Client: My target is DNA-binding protein HU-beta: MNRTEFVAHIASAQNITKGEAEKVVASFIDGVKTAVAAGASVQLVGFGAFEVKAQEAREGRNPLNGQTIQIAAKNVVKFKVGEGLKNAANGK

My starting design is a 64-residue minibinder: SALSGSEMMTLQTAANIIANTIISIAKKAKDPKREASKLIRMLLQDAVDDGYVIEIDFDGEDFQ

Backbone model:
């Protein structure tokens, strides 16, 4: 499902126009992107929580030849799924 | 910066609407966890494009 299809789902489920549904998606993406860029934690009741953690450079393995390689440092967005989404994802 | 009138949709309000929609879609999917994960990753694509790695925790009460 792409963004356009997801927007249409919101419009139908919420009984709103596609224009309003697009604003919902855009506001969410922009808000999360801004918080992530600032390194801030974001807690969204009913959805989940975002946290940004720096993952330090570490050793890994080259899957082709098994040699130890250096894995570059990276920023990780951790998303803890809220209870409602967790229940739905687990078949409840 | 504060949200303007044209951006009066709060992040929390948007998140609630999106969460309810993902739940509705996932409940109808053959693999609800996979479908929910796919939708969340699609919504976070800008972060991926900026070089962030996305980890999603469905099974924990807290980050591991």
């Amino acid at each position: 499902m792409n963004r356009t299809e997801f927007v249409a789902h919101i419009a139908s489920a919420q009984n709103i126009t596609k224009g309003e549904a697009e604003k919902v998606v855009a506001s969410f993406i922009d808000g999360v992107k801004t918080a992530v860029a600032a390194g801030a934690s974001v807690q969204l009741v009913g959805f989940g929580a975002f946290e940004v953690k720096a993952q330090e450079a570490r050793e890994g393995r080259n899957p082709l030849n098994g040699q130890t390689i250096q894995i570059a440092a990276k920023n990780v967005v951790k998303f803890k799924v809220g209870e409602g989404l967790k229940n739905a994802a687990n078949g409840k | 910066s504060a949200l303007s009138g044209s951006e009066m949709m709060t992040l929390q309000t948007a998140a609630n609407i999106i969460a309810n929609t993902i739940i509705s879609i996932a409940k109808k999917a053959k693999d609800p966890k996979r479908e929910a994960s796919k939708l969340i990753r699609m919504l976070l694509q800008d972060a991926v494009d900026d070089g962030y790695v996305i980890e999603i925790d469905f099974d924990g009460e807290d980050f591991q």

What does the site look like?

Consultant: Two binder helices lie against a largely hydrophobic surface that includes target F6, V24, F28, L44, F47 and L85. The binder's first strand pairs through backbone hydrogen bonds with the target strand from N75 to V81. All structures and binding effects discussed here are computed, not measured.

Client: What happens with M9L and I18P, both in the first helix?

Consultant: Predicted affinity is about the same, so the start remains the baseline, the design to beat. L9 gives up methionine's contact with target S27. P18 still meets target F6, V24 and F28 but no longer F47, and nearby contacts rearrange. Proline usually strains a helix because it lacks a backbone hydrogen-bond donor, and the contacts don't explain why it is tolerated here.

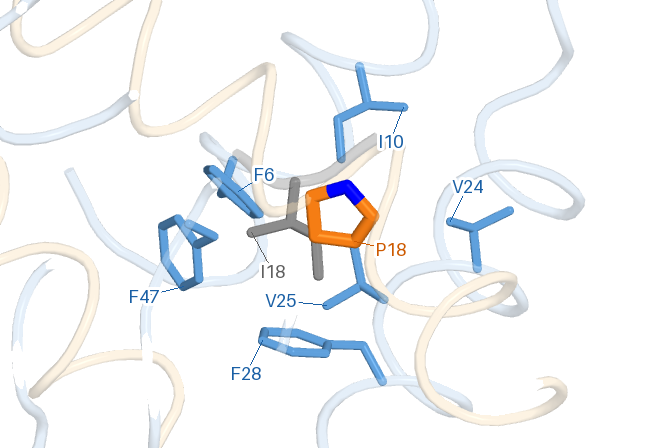
I18P is shown with target F6, V24, F28 and F47, the old side chain in gray, the new in orange and the target's residues in blue. The close-ups each come from a single predicted structure, whose polar contacts are dashed; the description keeps to bonds found in a majority of the models.

Client: And L44F, in the binder's second helix?

Consultant: The calculation has no real preference, and the baseline stays. The leucine touches target F50, while phenylalanine also reaches F28 and V32. Meanwhile binder L43 loses target F28, so the larger ring may simply redistribute the packing.

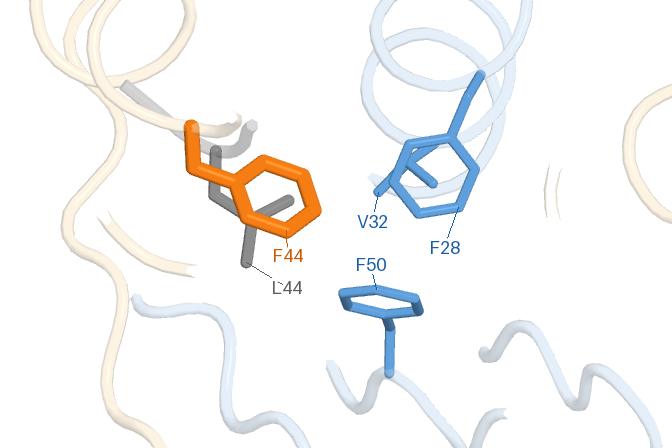
Binder L44F is shown with target F28, V32 and F50.

Client: What about D46E in the second helix, with D57E in the first strand?

Consultant: Predicted affinity increases, and this variant becomes the baseline. Both side chains keep their charge and grow by one carbon. E46 retains the contact with target I29 and adds a salt bridge to R3. E57 keeps its backbone bonds to target F79 and V81 and now rests against K80. Extra reach plausibly helps, though neither change can be credited alone.

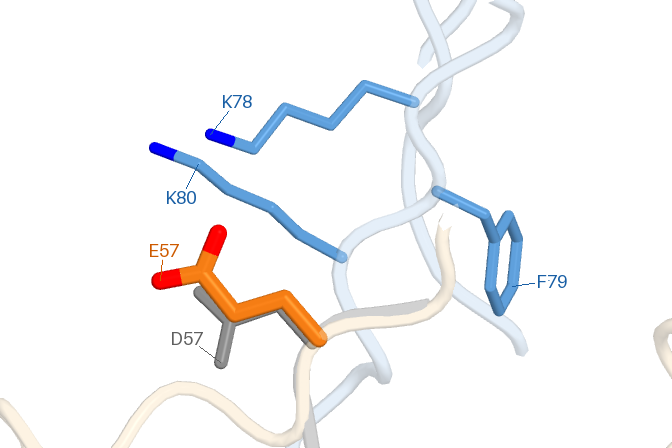
D57E is shown beside target K78, F79 and K80.

Client: How does E46Y compare?

Consultant: It is level by the score, so E46 stays. Tyrosine cannot form the salt bridge, but it still lies against target R3 and I29. Reaching those residues may matter more than carrying a negative charge.

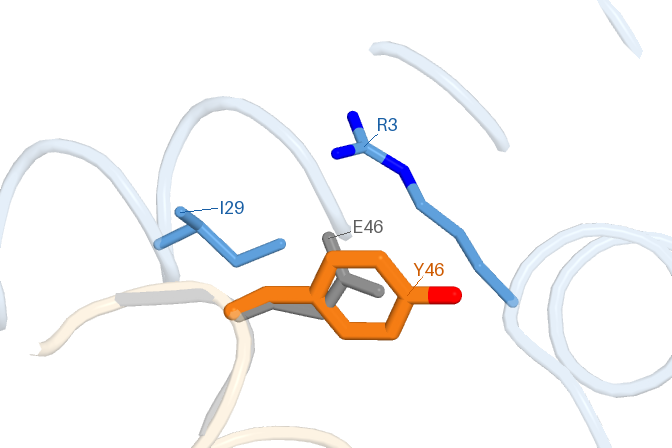
E46Y is shown with target R3 and I29.

Client: What does T10R do in the first helix?

Consultant: It is favored by the calculation and joins the baseline. Neither threonine nor arginine makes a lasting contact with the target, so the contacts don't explain the gain. Arginine generally suits a helix better than the beta-branched threonine, which is one possible reason.

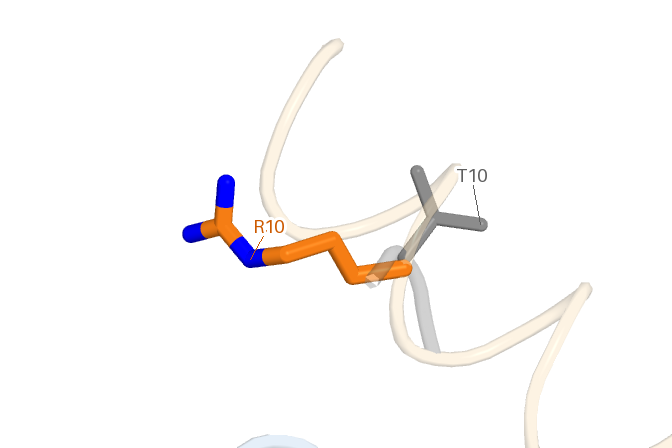
T10R is shown with no target residue close enough to draw.

Client: Suppose A15E in the first helix comes with Y52N, in the loop before the first strand.

Consultant: Predicted affinity decreases sharply, and neither change is kept. A15 sits among target F28, L44 and F47, whereas glutamate touches only target L44. Y52 spans target V36, N75 and V77, whereas asparagine keeps only N75. A charge in a hydrophobic hollow and the loss of an aromatic ring could both be costly, and this variant cannot separate them.

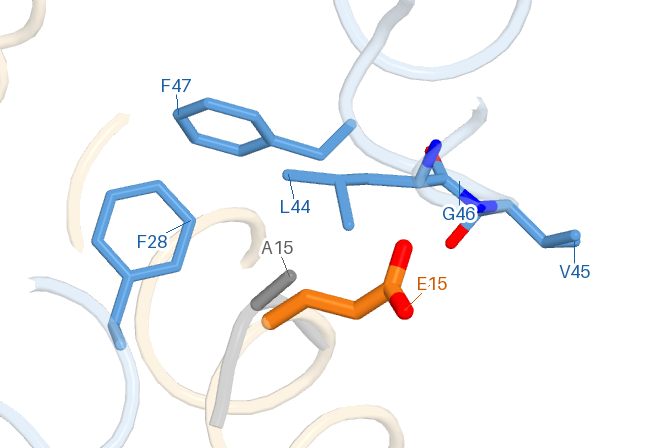
A15E is shown among target F28, L44 and F47.

Client: What about S37V in the second helix?

Consultant: It is expected neither to help nor to hurt, and S37 remains. Neither side chain steadily engages the target, so the added hydrophobic surface apparently has nothing there to cover.

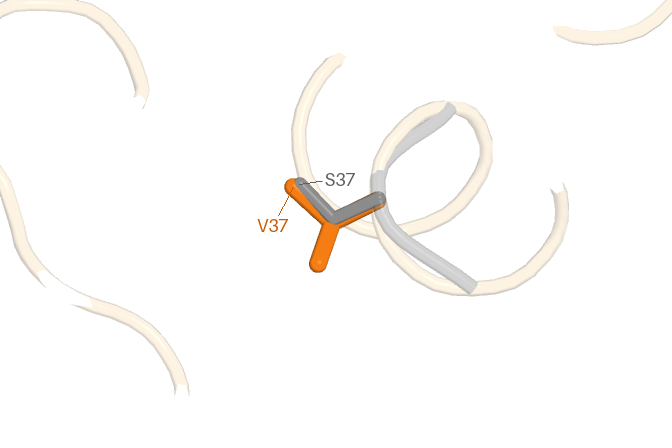
S37V is shown with no target residue near enough to appear.

Client: And A19R in the first helix, together with D62I in the second strand?

Consultant: This pair is expected to enhance affinity, and both changes are carried forward. A19 reaches only target F47, while arginine extends across G46, F47 and L85, presumably using the hydrocarbon part of its long side chain. Binder I22 also picks up target F47. Position 62 has no steady target contact before or after, which makes R19 the likelier contributor, although its effect isn't isolated.

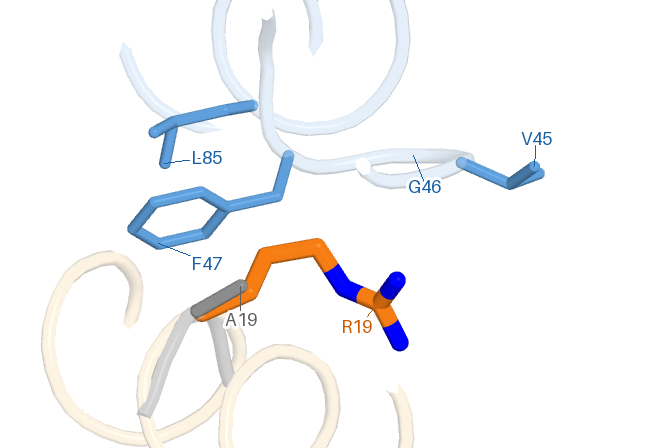
A19R is shown with target V45, G46, F47 and L85.

Client: How does A14M in the first helix fare alongside Y52N?

Consultant: That variant is far inferior by the score, so the baseline holds. Methionine keeps alanine's contacts with target V24 and F28 and adds S27. N52 gains a hydrogen bond to the backbone of target N75 but again lets go of V36 and V77. Elsewhere, binder L43 loses target F28, among other shifts. Two large drops now share Y52N, which casts suspicion on it without clearing A14M.

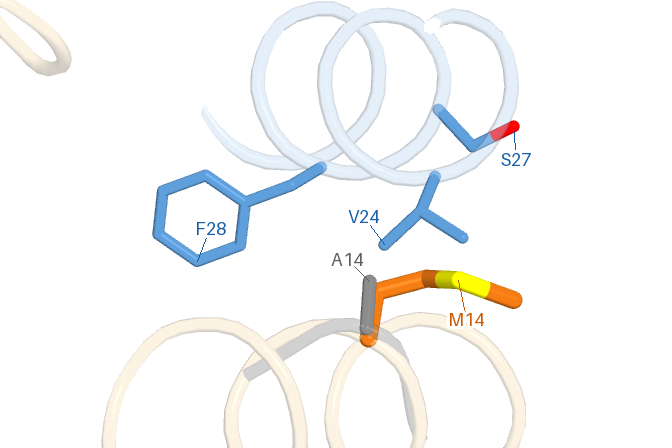
A14M is shown against target V24, S27 and F28.

Client: What comes of V53E in the first strand?

Consultant: Predicted affinity hardly moves, and V53 stays. Glutamate preserves the backbone bonds to target N75 and V77, touches K74 and V76, and forms a salt bridge with K74. Such a bridge may only repay the cost of taking two charges partly out of water.

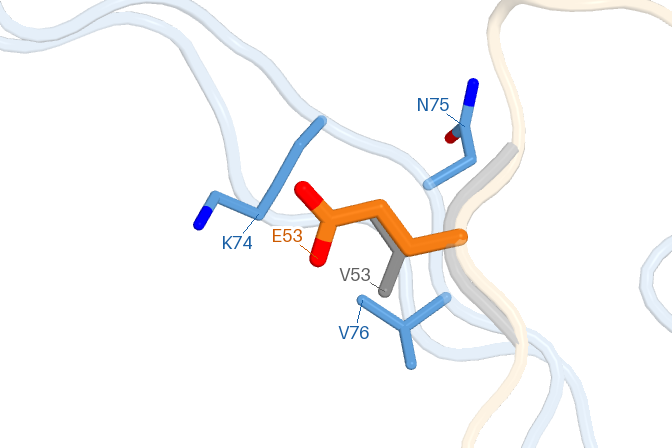
V53E is shown beside target K74, N75 and V76.

Client: What about N16R in the first helix, plus Y52Q?

Consultant: The pair is disfavored by the calculation and is set aside. N16 only grazes target V45, and arginine finds no steady partner. Q52 keeps target N75 but loses V36 and V77, just as asparagine does. This again suggests that a polar amide cannot replace a ring lying across those valines, though N16R may share the blame.

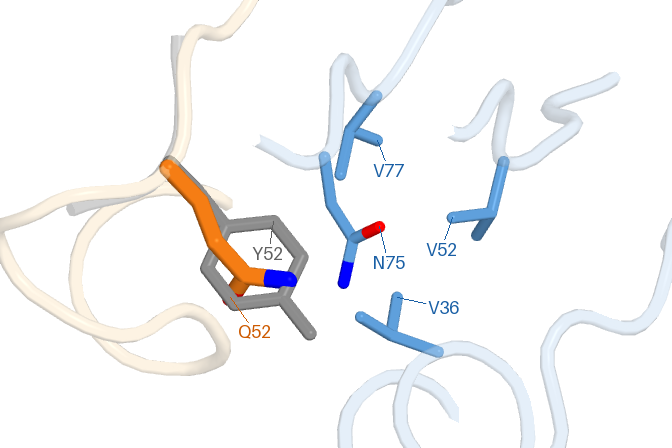
Y52Q is shown with target V36, V52, N75 and V77.

Client: And if I18V accompanies V53E?

Consultant: The result is roughly even by the score, so neither is adopted. The shorter V18 loses target V24 but holds on to F6, F28 and F47, and E53 again forms its salt bridge with target K74. Taken with the proline variant, this suggests position 18 can accept a somewhat smaller nonpolar residue.

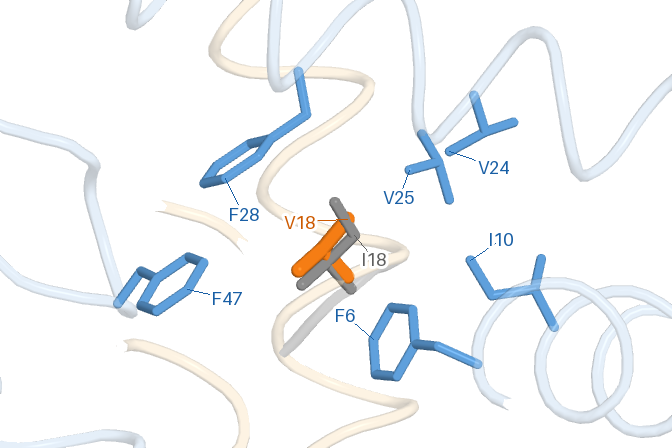
I18V is shown among target F6, V24, F28 and F47.

Client: How about I56V in the first strand, with D59G in the following loop?

Consultant: No clear change in affinity is expected, and the baseline stands. Valine touches target F79 as isoleucine does. Glycine gives up aspartate's salt bridge to target K86 and hydrogen bond to N90, leaving only a faint contact with K86. Those polar links seem to contribute little, unless the two changes offset each other.

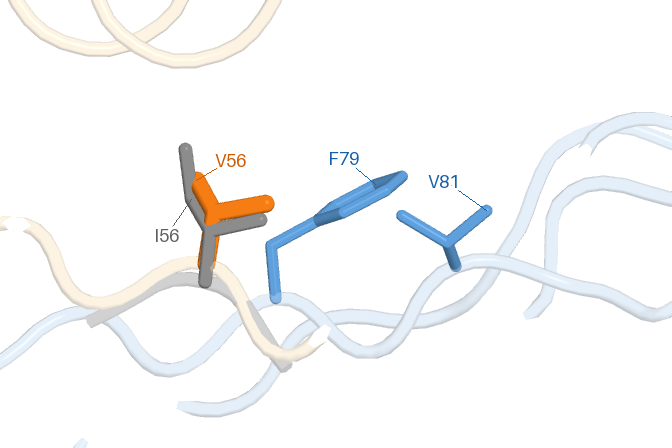
I56V is shown with target F79 and V81.

Client: What does I56F do?

Consultant: It is expected to reduce affinity, so I56 stays. Despite being larger, phenylalanine only brushes target F79, against which isoleucine sits snugly, and binder I22 loses target F47. Isoleucine and valine are both beta-branched and suit strands, so shape probably counts for more than hydrophobic bulk here.

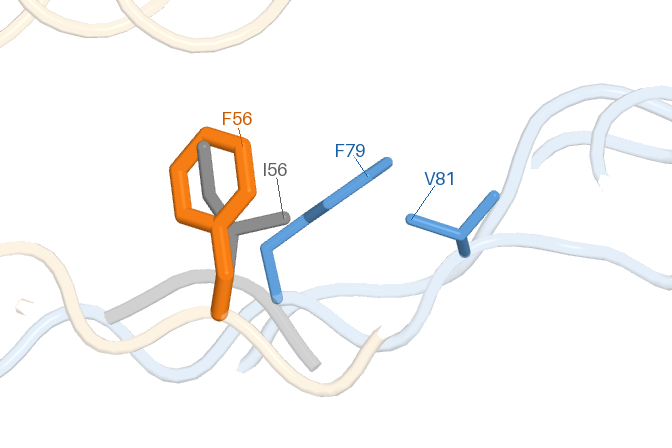
I56F is shown next to target F79 and V81.

Client: What about R19L, with A47S in the second helix?

Consultant: The calculation favors neither this variant nor the baseline, so R19 and A47 remain. Leucine covers the same target residues as arginine, G46, F47 and L85, which fits the idea that position 19 offers packing more than charge. Serine keeps alanine's contact with target V32 but loses target I29 and K33, with no evident net cost.

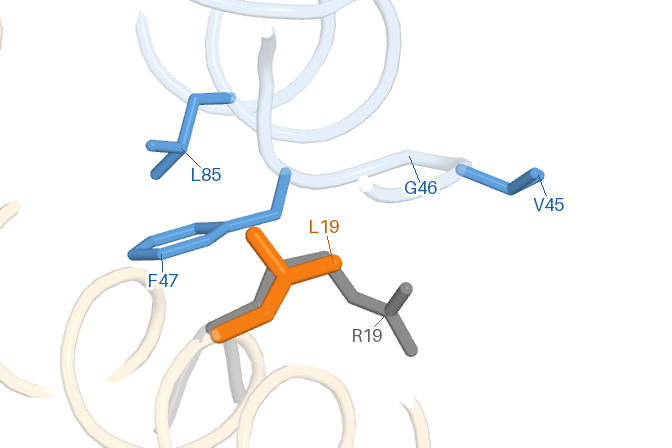
R19L is shown with target V45, G46, F47 and L85.

Client: And L11Y in the first helix?

Consultant: It is strongly disfavored by the calculation, and L11 stays. Leucine fits against target F28, G31 and L44. Tyrosine touches all of these plus V42, but binder R19 loses target L85 and binder L39 loses target F6. The longer, polar-tipped ring may be too large for the space over target G31, disturbing the fit elsewhere.

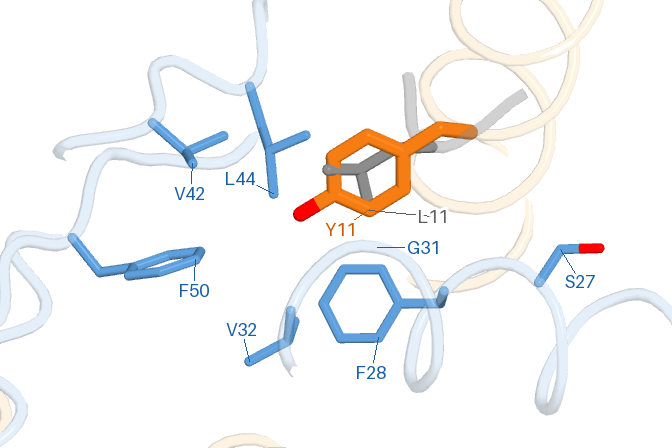
L11Y is shown among target F28, G31, V42 and L44.

Client: What happens with L3Q in the N-terminal loop and L43N in the second helix?

Consultant: Together they are expected to hurt, and the baseline is unchanged. Q3 loses leucine's contact with target T34. L43 lies against target F6 and F28, while asparagine keeps only F28. Putting a polar amide beside those aromatic rings is a plausible cost, but either change could contribute.

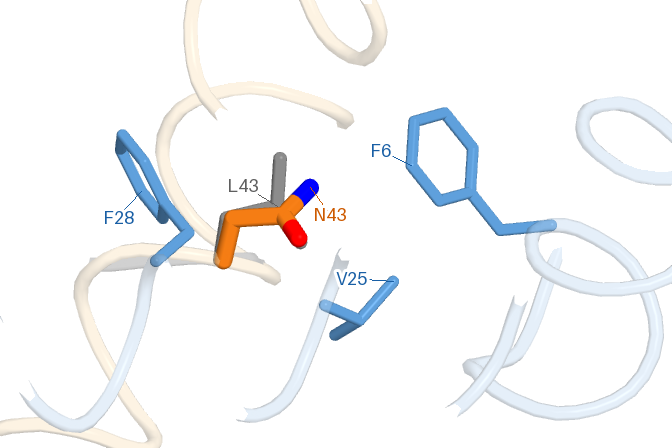
L43N is shown with target F6, V25 and F28.

Client: Which design is best overall?

Consultant: The one carrying T10R, A19R, D46E, D57E and D62I. It is far superior to the start by the score, and its interface is predicted with confidence. Its sequence is: SALSGSEMMRLQTAANIIRNTIISIAKKAKDPKREASKLIRMLLQEAVDDGYVIEIEFDGEIFQ

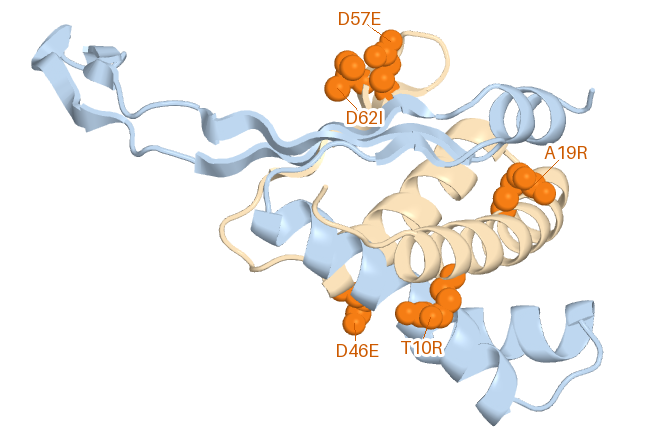
The whole final complex is shown with the target in pale blue, the binder in pale orange and the side chains that differ from the start as orange spheres.

Client: So what does this target want from a binder?

Consultant: The predictions favor well-fitted nonpolar side chains over target F6, F28 and F47, supplied by binder L11, A15, I18, I22 and L43. Position 18 has some latitude in size. At 19, they appear to prefer a side chain long enough to span target G46, F47 and L85, whether arginine or leucine.

Along the target strand, the favored design pairs its backbone through binder positions 53, 55 and 57, places a beta-branched residue at 56 against target F79, and lays Y52 across target V36 and V77. Every variant lacking that tyrosine is disfavored, though each carries a second change. Glutamates at binder 46 and 57 are jointly preferred to aspartates, with tyrosine doing about as well at 46, and arginine is preferred to threonine at 10 without a steady target contact.

The predictions argue against bulky aromatics at binder 11 and 56 and, less certainly, against a charge at 15 or polar amides at 3, 43 and 52. Variants that add a salt bridge at 53 or remove one at 46 or 59 come out about even, so the calculation appears to favor close hydrophobic fit over extra charge pairs.